# A nanobody against an archaeal AsnC/Lrp ligand-binding domain

The surface we are looking at is a face of β-sheet, with hydrophobic side chains in the middle and loops and charged residues around them. It belongs to an archaeal transcription regulator AsnC/Lrp ligand binding domain-containing protein, and a nanobody covers it using both CDR loops and framework.

Here is the target: MHETFVLINCDLGKEEQIVKSLQEIEYVKEVQATHGVYDVVAKLETKTEKELTDIVRQKILGLGPVHSVLTLFAQ

And here is the starting nanobody: EVQLVESGGGLVQPGGSLTLSCAASGFTFSISLMAWYRQAPGKKRELVAYILDDGSTYYMKSVKGRFTISRDNAKNSVYLQMNSLRAEDTAVYYCAAATPGADELYWGQGTLVTVSS

Predicted structure:
């Protein structure tokens, strides 16, 4: 299992909407709103790096209020 | 220009301790994510720890309880205190940073840590 984190910036006031949406994604294990410069932090666990990039590209970046996603895996 | 300069690497015996430092410049340090990664010979670079602007931290499972990441915004520096070092901690350690809204990391040049008897 590969563990990684994604850091998300979103529209002001949409943090809880993003948290709820991410909680529906099977590989997302922990999600929480933050009070710093990043708005939401999610922990993902996947079997491969490809699954991780597919989830970010297909399920997270497509959420309407999401402005940016930073992933903390190598490359 | 963004610069991340690591220091503090070296040769240490198993069970020993080292402190890595990373001096940052060319971006607003206090609002940035700072992280340490490492790359062992023949392996991919992996996340060791991160620290957010609000002080929240994360550690990979194999180092949790042994390593501590910290930041000093007044000195534009991030640190990695490594205790109870093991042979498997041998790697080049890289400082990394992301400014708010970035989708990529900035990287330092790395500092070598060798844990050997």
């Amino acid at each position: 299992m590969h563990e990684t984190f994604v850091l998300i910036n979103c529209d002001l006031g949409k943090e809880e909407q993003i948290v709820k949406s991410l909680q529906e994604i099977e590989y997302v294990k922990e999600v929480q709103a933050t009070h710093g410069v990043y708005d939401v932090v999610a922990k993902l666990e996947t079997k491969t790096e490809k699954e991780l990039t597919d989830i970010v590209r297909q399920k997270i970046l497509g959420l309407g209020p999401v402005h940016s996603v930073l992933t903390l895996f190598a490359q | 220009e963004v610069q991340l300069v690591e220091s503090g690497g070296g040769l240490v015996q198993p069970g020993g301790s080292l402190t890595l430092s990373c001096a940052a410049s060319g971006f607003t340090f206090s609002i940035s994510l700072m992280a340490w990664y490492r790359q062992a010979p023949g392996k991919k670079r992996e996340l060791v720890a991160y620290i957010l602007d609000d002080g929240s931290t994360y550690y990979m499972k194999s180092v949790k309880g042994r390593f501590t990441i910290s930041r000093d915004n007044a000195k534009n520096s991030v640190y990695l205190q490594m205790n109870s070092l093991r042979a498997e901690d041998t790697a080049v350690y890289y400082c990394a940073a992301a400014t708010p809204g970035a989708d990529e990391l900035y990287w330092g040049q790395g500092t070598l840590v060798t844990v050997s008897s």

All structures and binding effects here are computed predictions, with nothing measured experimentally. Numbering runs sequentially along each chain, without an antibody scheme. Each mutant is made from, and compared with, the best design so far, which I call the parent sequence.

## CDR2 and the edge of the sheet

Introducing p.Leu52Asn into the binder's CDR2 is predicted to lower binding. Leu52 rests against target Leu7, whereas the asparagine mutant cannot be placed reliably on the target. A polar amide is probably a poor partner for that hydrophobic spot, and leucine stays.

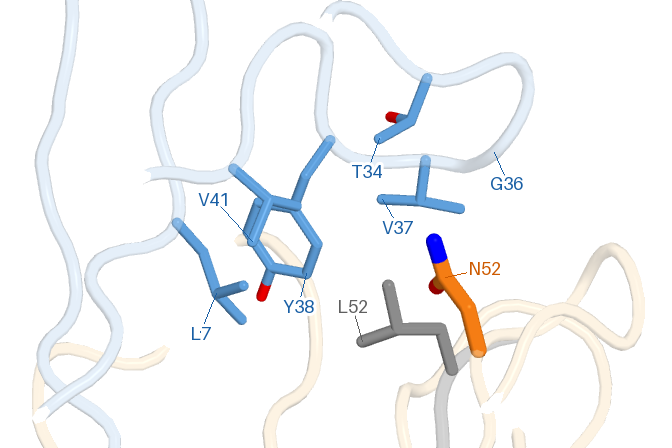
Here is p.Leu52Asn, with the old side chain gray, the new one orange, and target residues, including Leu7, Tyr38 and Val41, blue. Here and below, any dashes link polar atoms that lie close in one sampled model; the text follows the consensus of the predictions, so the two can differ.

With p.Asp54Asn in place, the binder appears to match the parent sequence in predicted binding. Either side chain only grazes target His35 and Gly36, so the charge seems to matter little here. The substitution is not kept.

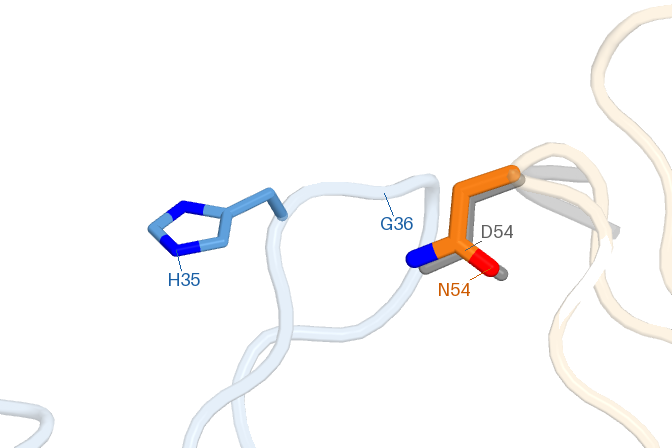
We see p.Asp54Asn beside target His35 and Gly36.

Next door, p.Asp53Gly makes the nanobody a worse predicted binder. Aspartate lies against target Gly36 and Val37 and hydrogen-bonds to the Val37 backbone; with glycine, no dependable complex emerges. Removing the side chain plausibly costs an anchor and loosens the loop, so the parent sequence stands.

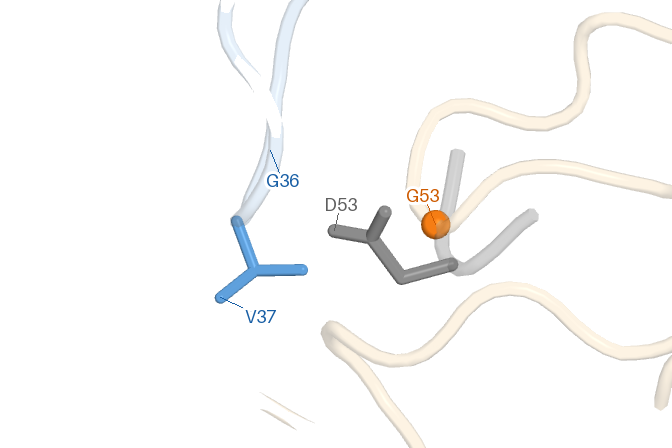
This is p.Asp53Gly, with target Gly36 and Val37.

Our model suggests that p.Tyr58His in CDR2, together with p.Glu104Arg in CDR3, hardly affects recognition. Tyr58 hydrogen-bonds to target Glu3 and leans on Phe5, while histidine only brushes Phe5. Position 104 skims target Leu70 either way. Binder Lys61 gains contact with target Glu3 and a salt bridge to Glu45, which may compensate. Neither substitution is kept.

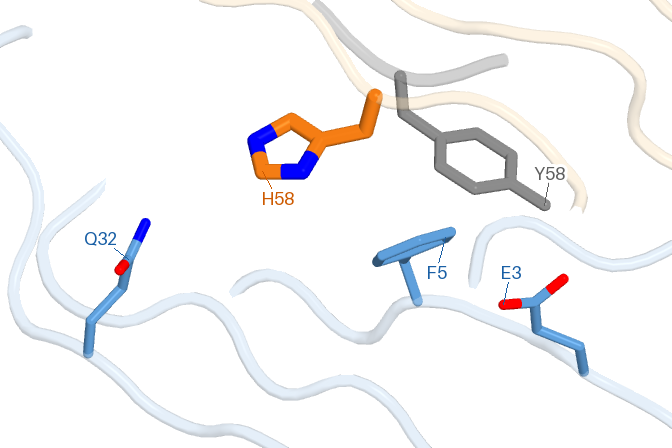
Here p.Tyr58His appears with target Glu3, Phe5 and Gln32.

## The CDRs around the target's Thr34–Tyr38 loop

Introducing p.Leu33Tyr into CDR1 is expected to lower binding. Leucine nestles among target Leu7, Tyr38 and Leu72, and the tyrosine mutant finds no convincing position on the target. I infer that the space is too tight for an aromatic ring. Leucine stays.

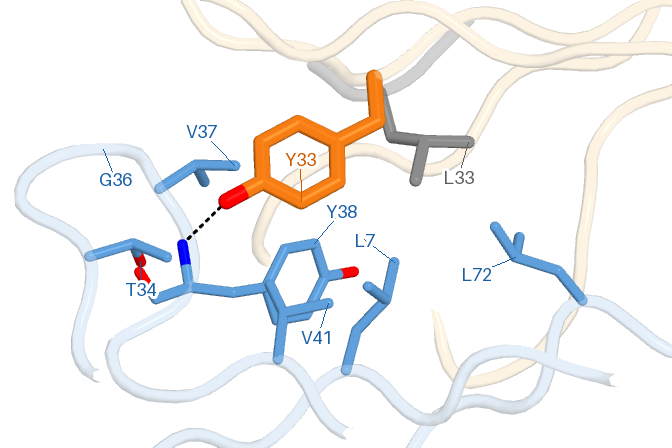
Target Leu7, Tyr38 and Leu72 are among the residues around p.Leu33Tyr.

With p.Asp53Glu and p.Asp54Asn in place, the binder is predicted to outbind the parent sequence. Glu53 keeps the contact and backbone hydrogen bond with target Val37 but leaves Gly36. Asn54 grazes target Thr34 and Gly36, and framework Leu47 now meets target Phe5. Since p.Asp54Asn alone changes little, the longer glutamate probably matters, by itself or through the pairing. Both are carried forward.

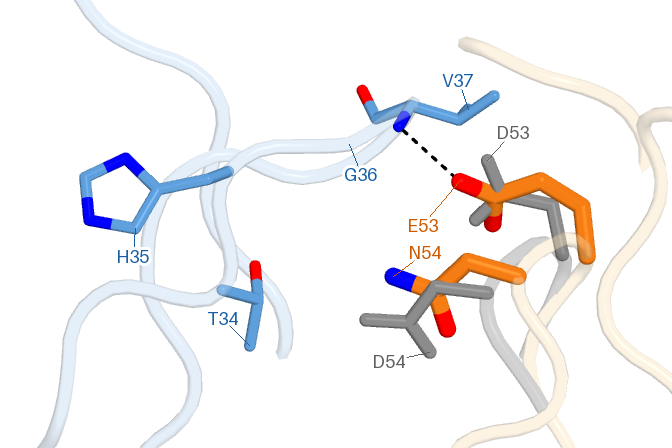
We see p.Asp53Glu and p.Asp54Asn along target Thr34, His35, Gly36 and Val37.

In CDR3, p.Ala102Ser leaves predicted binding about the same. Alanine and serine both scarcely reach target Leu70, so the added hydroxyl seems to have little to do. We keep alanine.

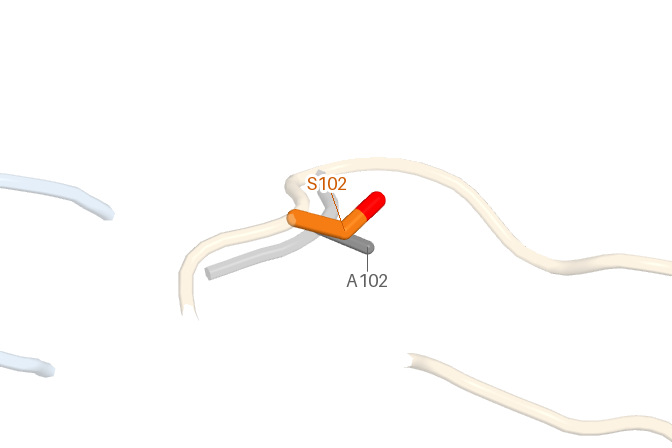
This is p.Ala102Ser, with no target residue near enough to draw.

## The sheet around target Phe5

Our model suggests that p.Tyr50Trp in CDR2 enhances recognition. Tyrosine covers target Phe5 and Leu72; tryptophan keeps both and extends to Leu7 and Val41, although binder Leu47 loses touch with target Phe5. The broader indole ring probably buries more of this hydrophobic face. Trp50 joins the parent sequence.

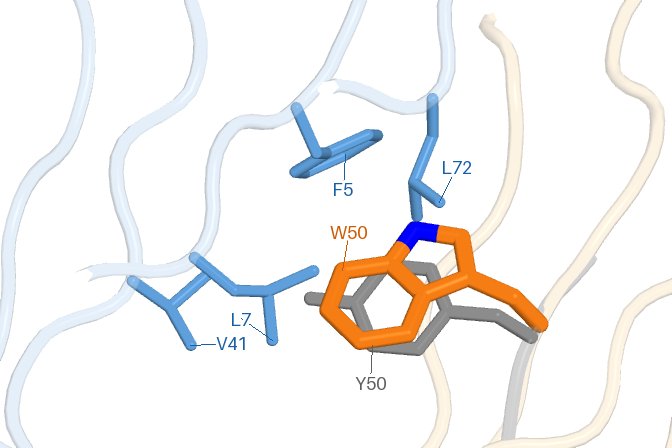
Here p.Tyr50Trp faces target Phe5, Leu7, Val41 and Leu72.

Introducing p.Trp50Tyr with p.Glu104Pro is predicted to lower binding sharply. Tyrosine gives up target Leu7 and Val41, and proline loses the faint touch on Leu70. Binder Leu33 and Leu52 both leave target Tyr38, though Asn54 gains a hydrogen bond to the target's Thr34 backbone. Undoing the tryptophan presumably explains part of the drop, and proline may also distort CDR3. The pair is discarded.

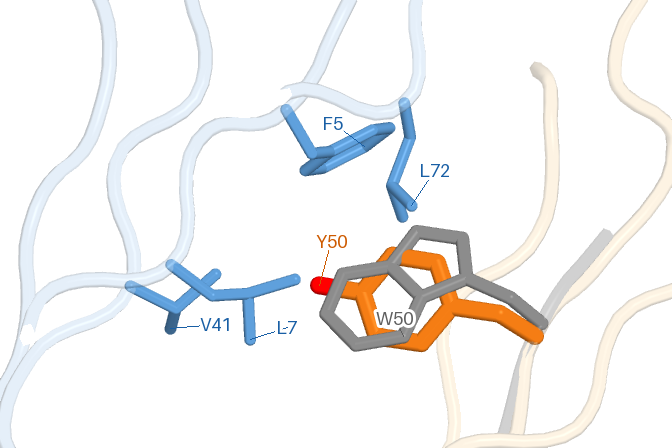
The view shows p.Trp50Tyr with target Phe5, Leu7, Val41 and Leu72.

With p.Tyr58Ile in place, the modelled binder falls far short of the parent sequence. By now Tyr58 lies against target Phe5 and Val41 and hydrogen-bonds to Gln32. Isoleucine retains only Phe5. Binder Leu105 gains contact with target Leu72, but Leu47 loses it, and binder Tyr37 loses its hydrogen bond to that residue's backbone. The branched side chain may therefore disturb how the framework sits. This mutant is dropped.

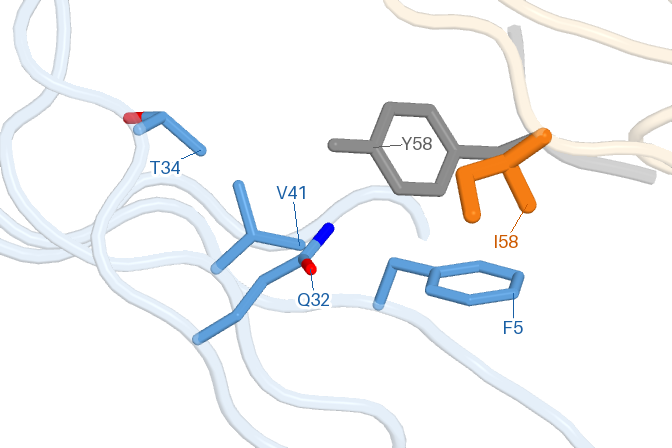
We see p.Tyr58Ile near target Phe5, Gln32, Thr34 and Val41.

One residue along, p.Tyr59Pro makes little difference to predicted binding. Tyrosine only brushes target Phe5, and proline has no lasting contact, so there seems little to lose. Binder Leu52 slips away from target Tyr38 without evident cost. The parent sequence is unchanged.

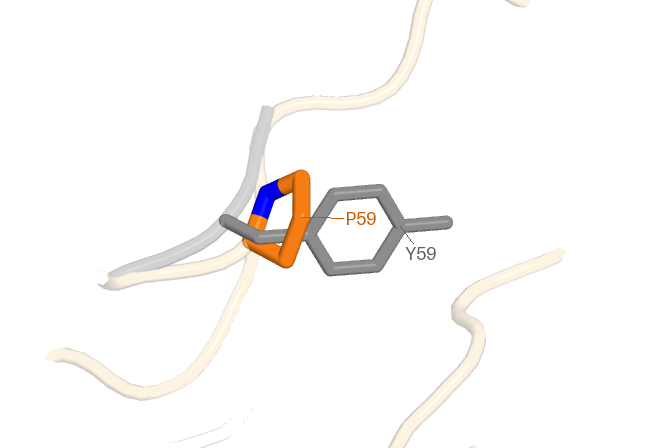
Here is p.Tyr59Pro, with no target residue close enough to show.

## CDR3 beside target Val37

Our model suggests that p.Pro100Leu has little effect on recognition. Proline touches target Val37, while leucine finds no steady partner. The binder's Ala102 backbone gains a hydrogen bond to target Tyr38, and Leu105 reaches target Leu72, as binder Leu52 and Leu33 lose those respective partners. These exchanges may cancel out, and proline stays.

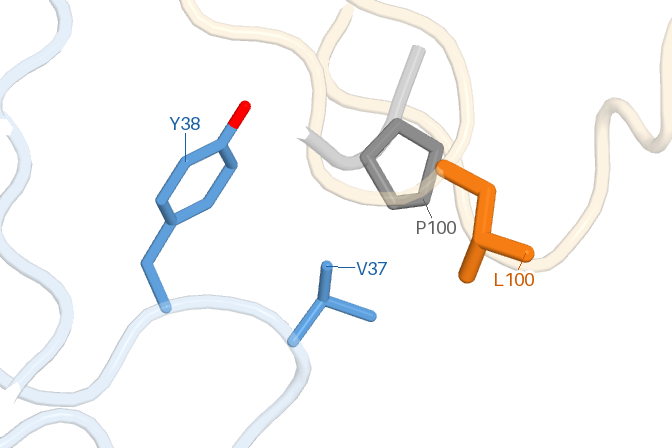
This is p.Pro100Leu beside target Val37 and Tyr38.

## CDR1 and CDR2 across the sheet

Introducing p.Tyr58Asp is predicted to raise binding. Aspartate keeps target Phe5, gives up Val41 and the Gln32 hydrogen bond, and sits near the like charge of Glu30. Elsewhere, binder Leu47 regains target Phe5 and Asn54 hydrogen-bonds to the target's Thr34 backbone, while Leu33 loses target Leu72 and Trp50 loses target Leu7. The local contacts don't explain the gain; perhaps a small polar residue lets its neighbours settle better. Asp58 is carried forward.

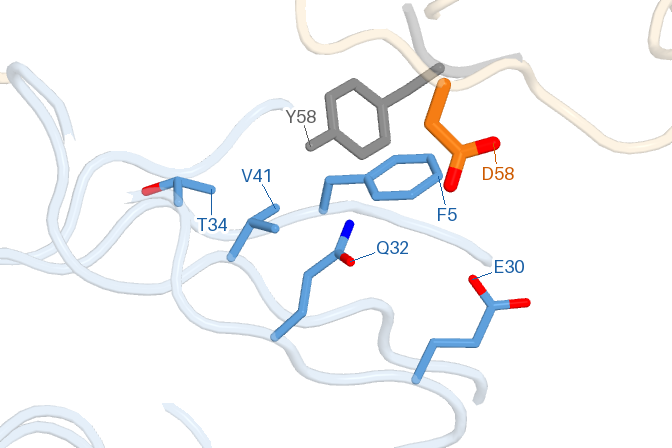
Here p.Tyr58Asp appears with target Phe5, Glu30, Gln32, Thr34 and Val41.

With p.Trp50Met and p.Asp58Trp in place, predicted binding falls far below that of the parent sequence. Methionine touches target Phe5 and Leu72, trading Val41 for Leu7, while Trp58 covers target Phe5 and Val41. Binder Leu52 loses target Tyr38, yet the like-charge approaches to target Glu30 and Lys43 disappear. These contacts don't explain so large a loss, and we cannot assign it to either substitution. Neither is kept.

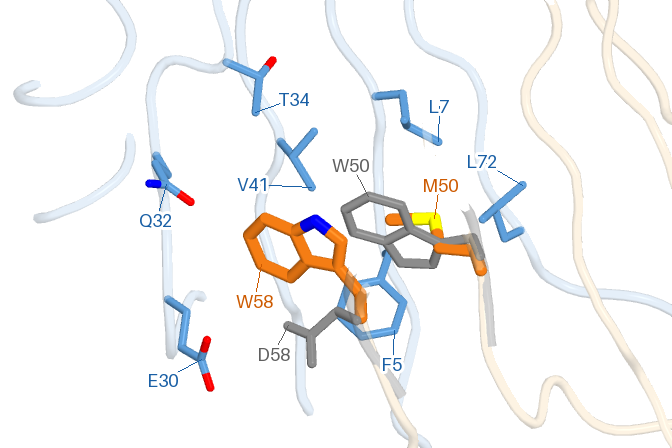
We see p.Trp50Met and p.Asp58Trp with target residues including Phe5, Leu7, Val41 and Leu72.

Combining p.Leu33Trp with p.Tyr59Phe makes the nanobody a much worse predicted binder. In the parent sequence, Leu33 fits against target Leu7 and Tyr38, and Tyr59 skims target Phe5; the mutant has no trustworthy placement. Crowding at 33 would fit the earlier tyrosine result, though neither substitution is tested alone. Both are dropped.

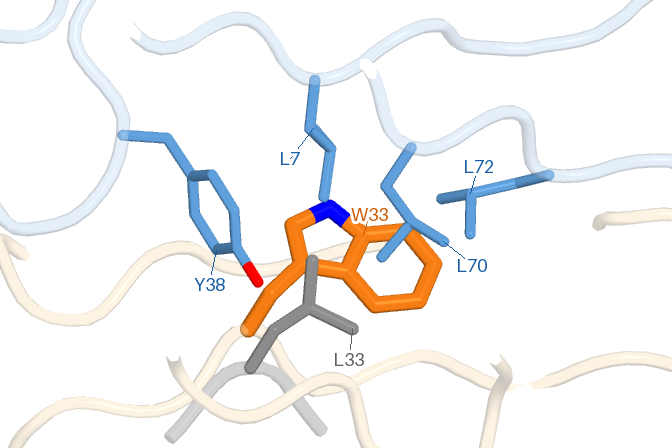
This is p.Leu33Trp among target Leu7, Tyr38, Leu70 and Leu72.

Our model suggests that p.Trp50Tyr with p.Glu53Asp greatly hinders recognition. Tyrosine keeps target Phe5 and Leu72 but loses Val41, while aspartate holds target Val37 just as glutamate does. Binder Leu52 leaves target Tyr38, although binder Tyr37 and Leu105 gain contacts with target Leu72 and Leu70, respectively. The result agrees with the earlier gains involving these positions, without separating their shares. Trp50 and Glu53 stay.

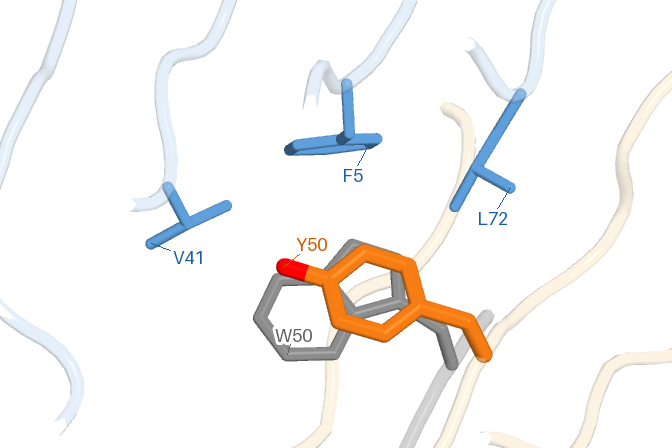
Here p.Trp50Tyr is shown against target Phe5, Val41 and Leu72.

## The whole interface

The best design overall carries p.Tyr50Trp, p.Asp53Glu, p.Asp54Asn and p.Tyr58Asp. It is predicted to bind far better than the starting nanobody, and its interface is modelled with confidence.

Here is its sequence: EVQLVESGGGLVQPGGSLTLSCAASGFTFSISLMAWYRQAPGKKRELVAWILENGSTDYMKSVKGRFTISRDNAKNSVYLQMNSLRAEDTAVYYCAAATPGADELYWGQGTLVTVSS

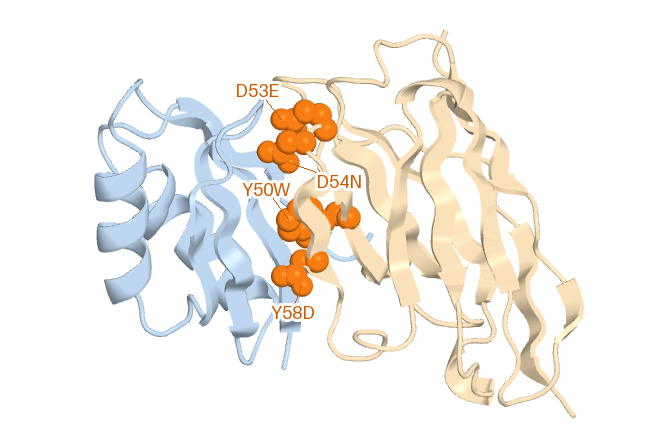
The whole complex shows the target in pale blue and the binder in pale orange, with side chains changed from the start as orange spheres.

So what does this target want? The predictions favor a broad aromatic at binder position 50, where tryptophan covers target Phe5, Val41 and Leu72. They favor leucines at 33 and 52, against target Leu7 and Tyr38. At the target's loop, they favor Glu53 paired with Asn54, hydrogen-bonding to the backbone of target Val37 and Thr34. At binder position 58, small, polar aspartate fares best, for reasons that remain uncertain.

The framework contributes too, though no mutant probes it: binder Tyr37 and Leu47 engage target Leu72, and Lys44 and Lys61 form salt bridges with target Glu49 and Glu45. Binder positions 59, 100 and 102 tolerate the single substitutions tried, without benefit.

The predictions argue against large aromatics at 33, asparagine at 52, glycine at 53, isoleucine at 58, and giving up the tryptophan at 50.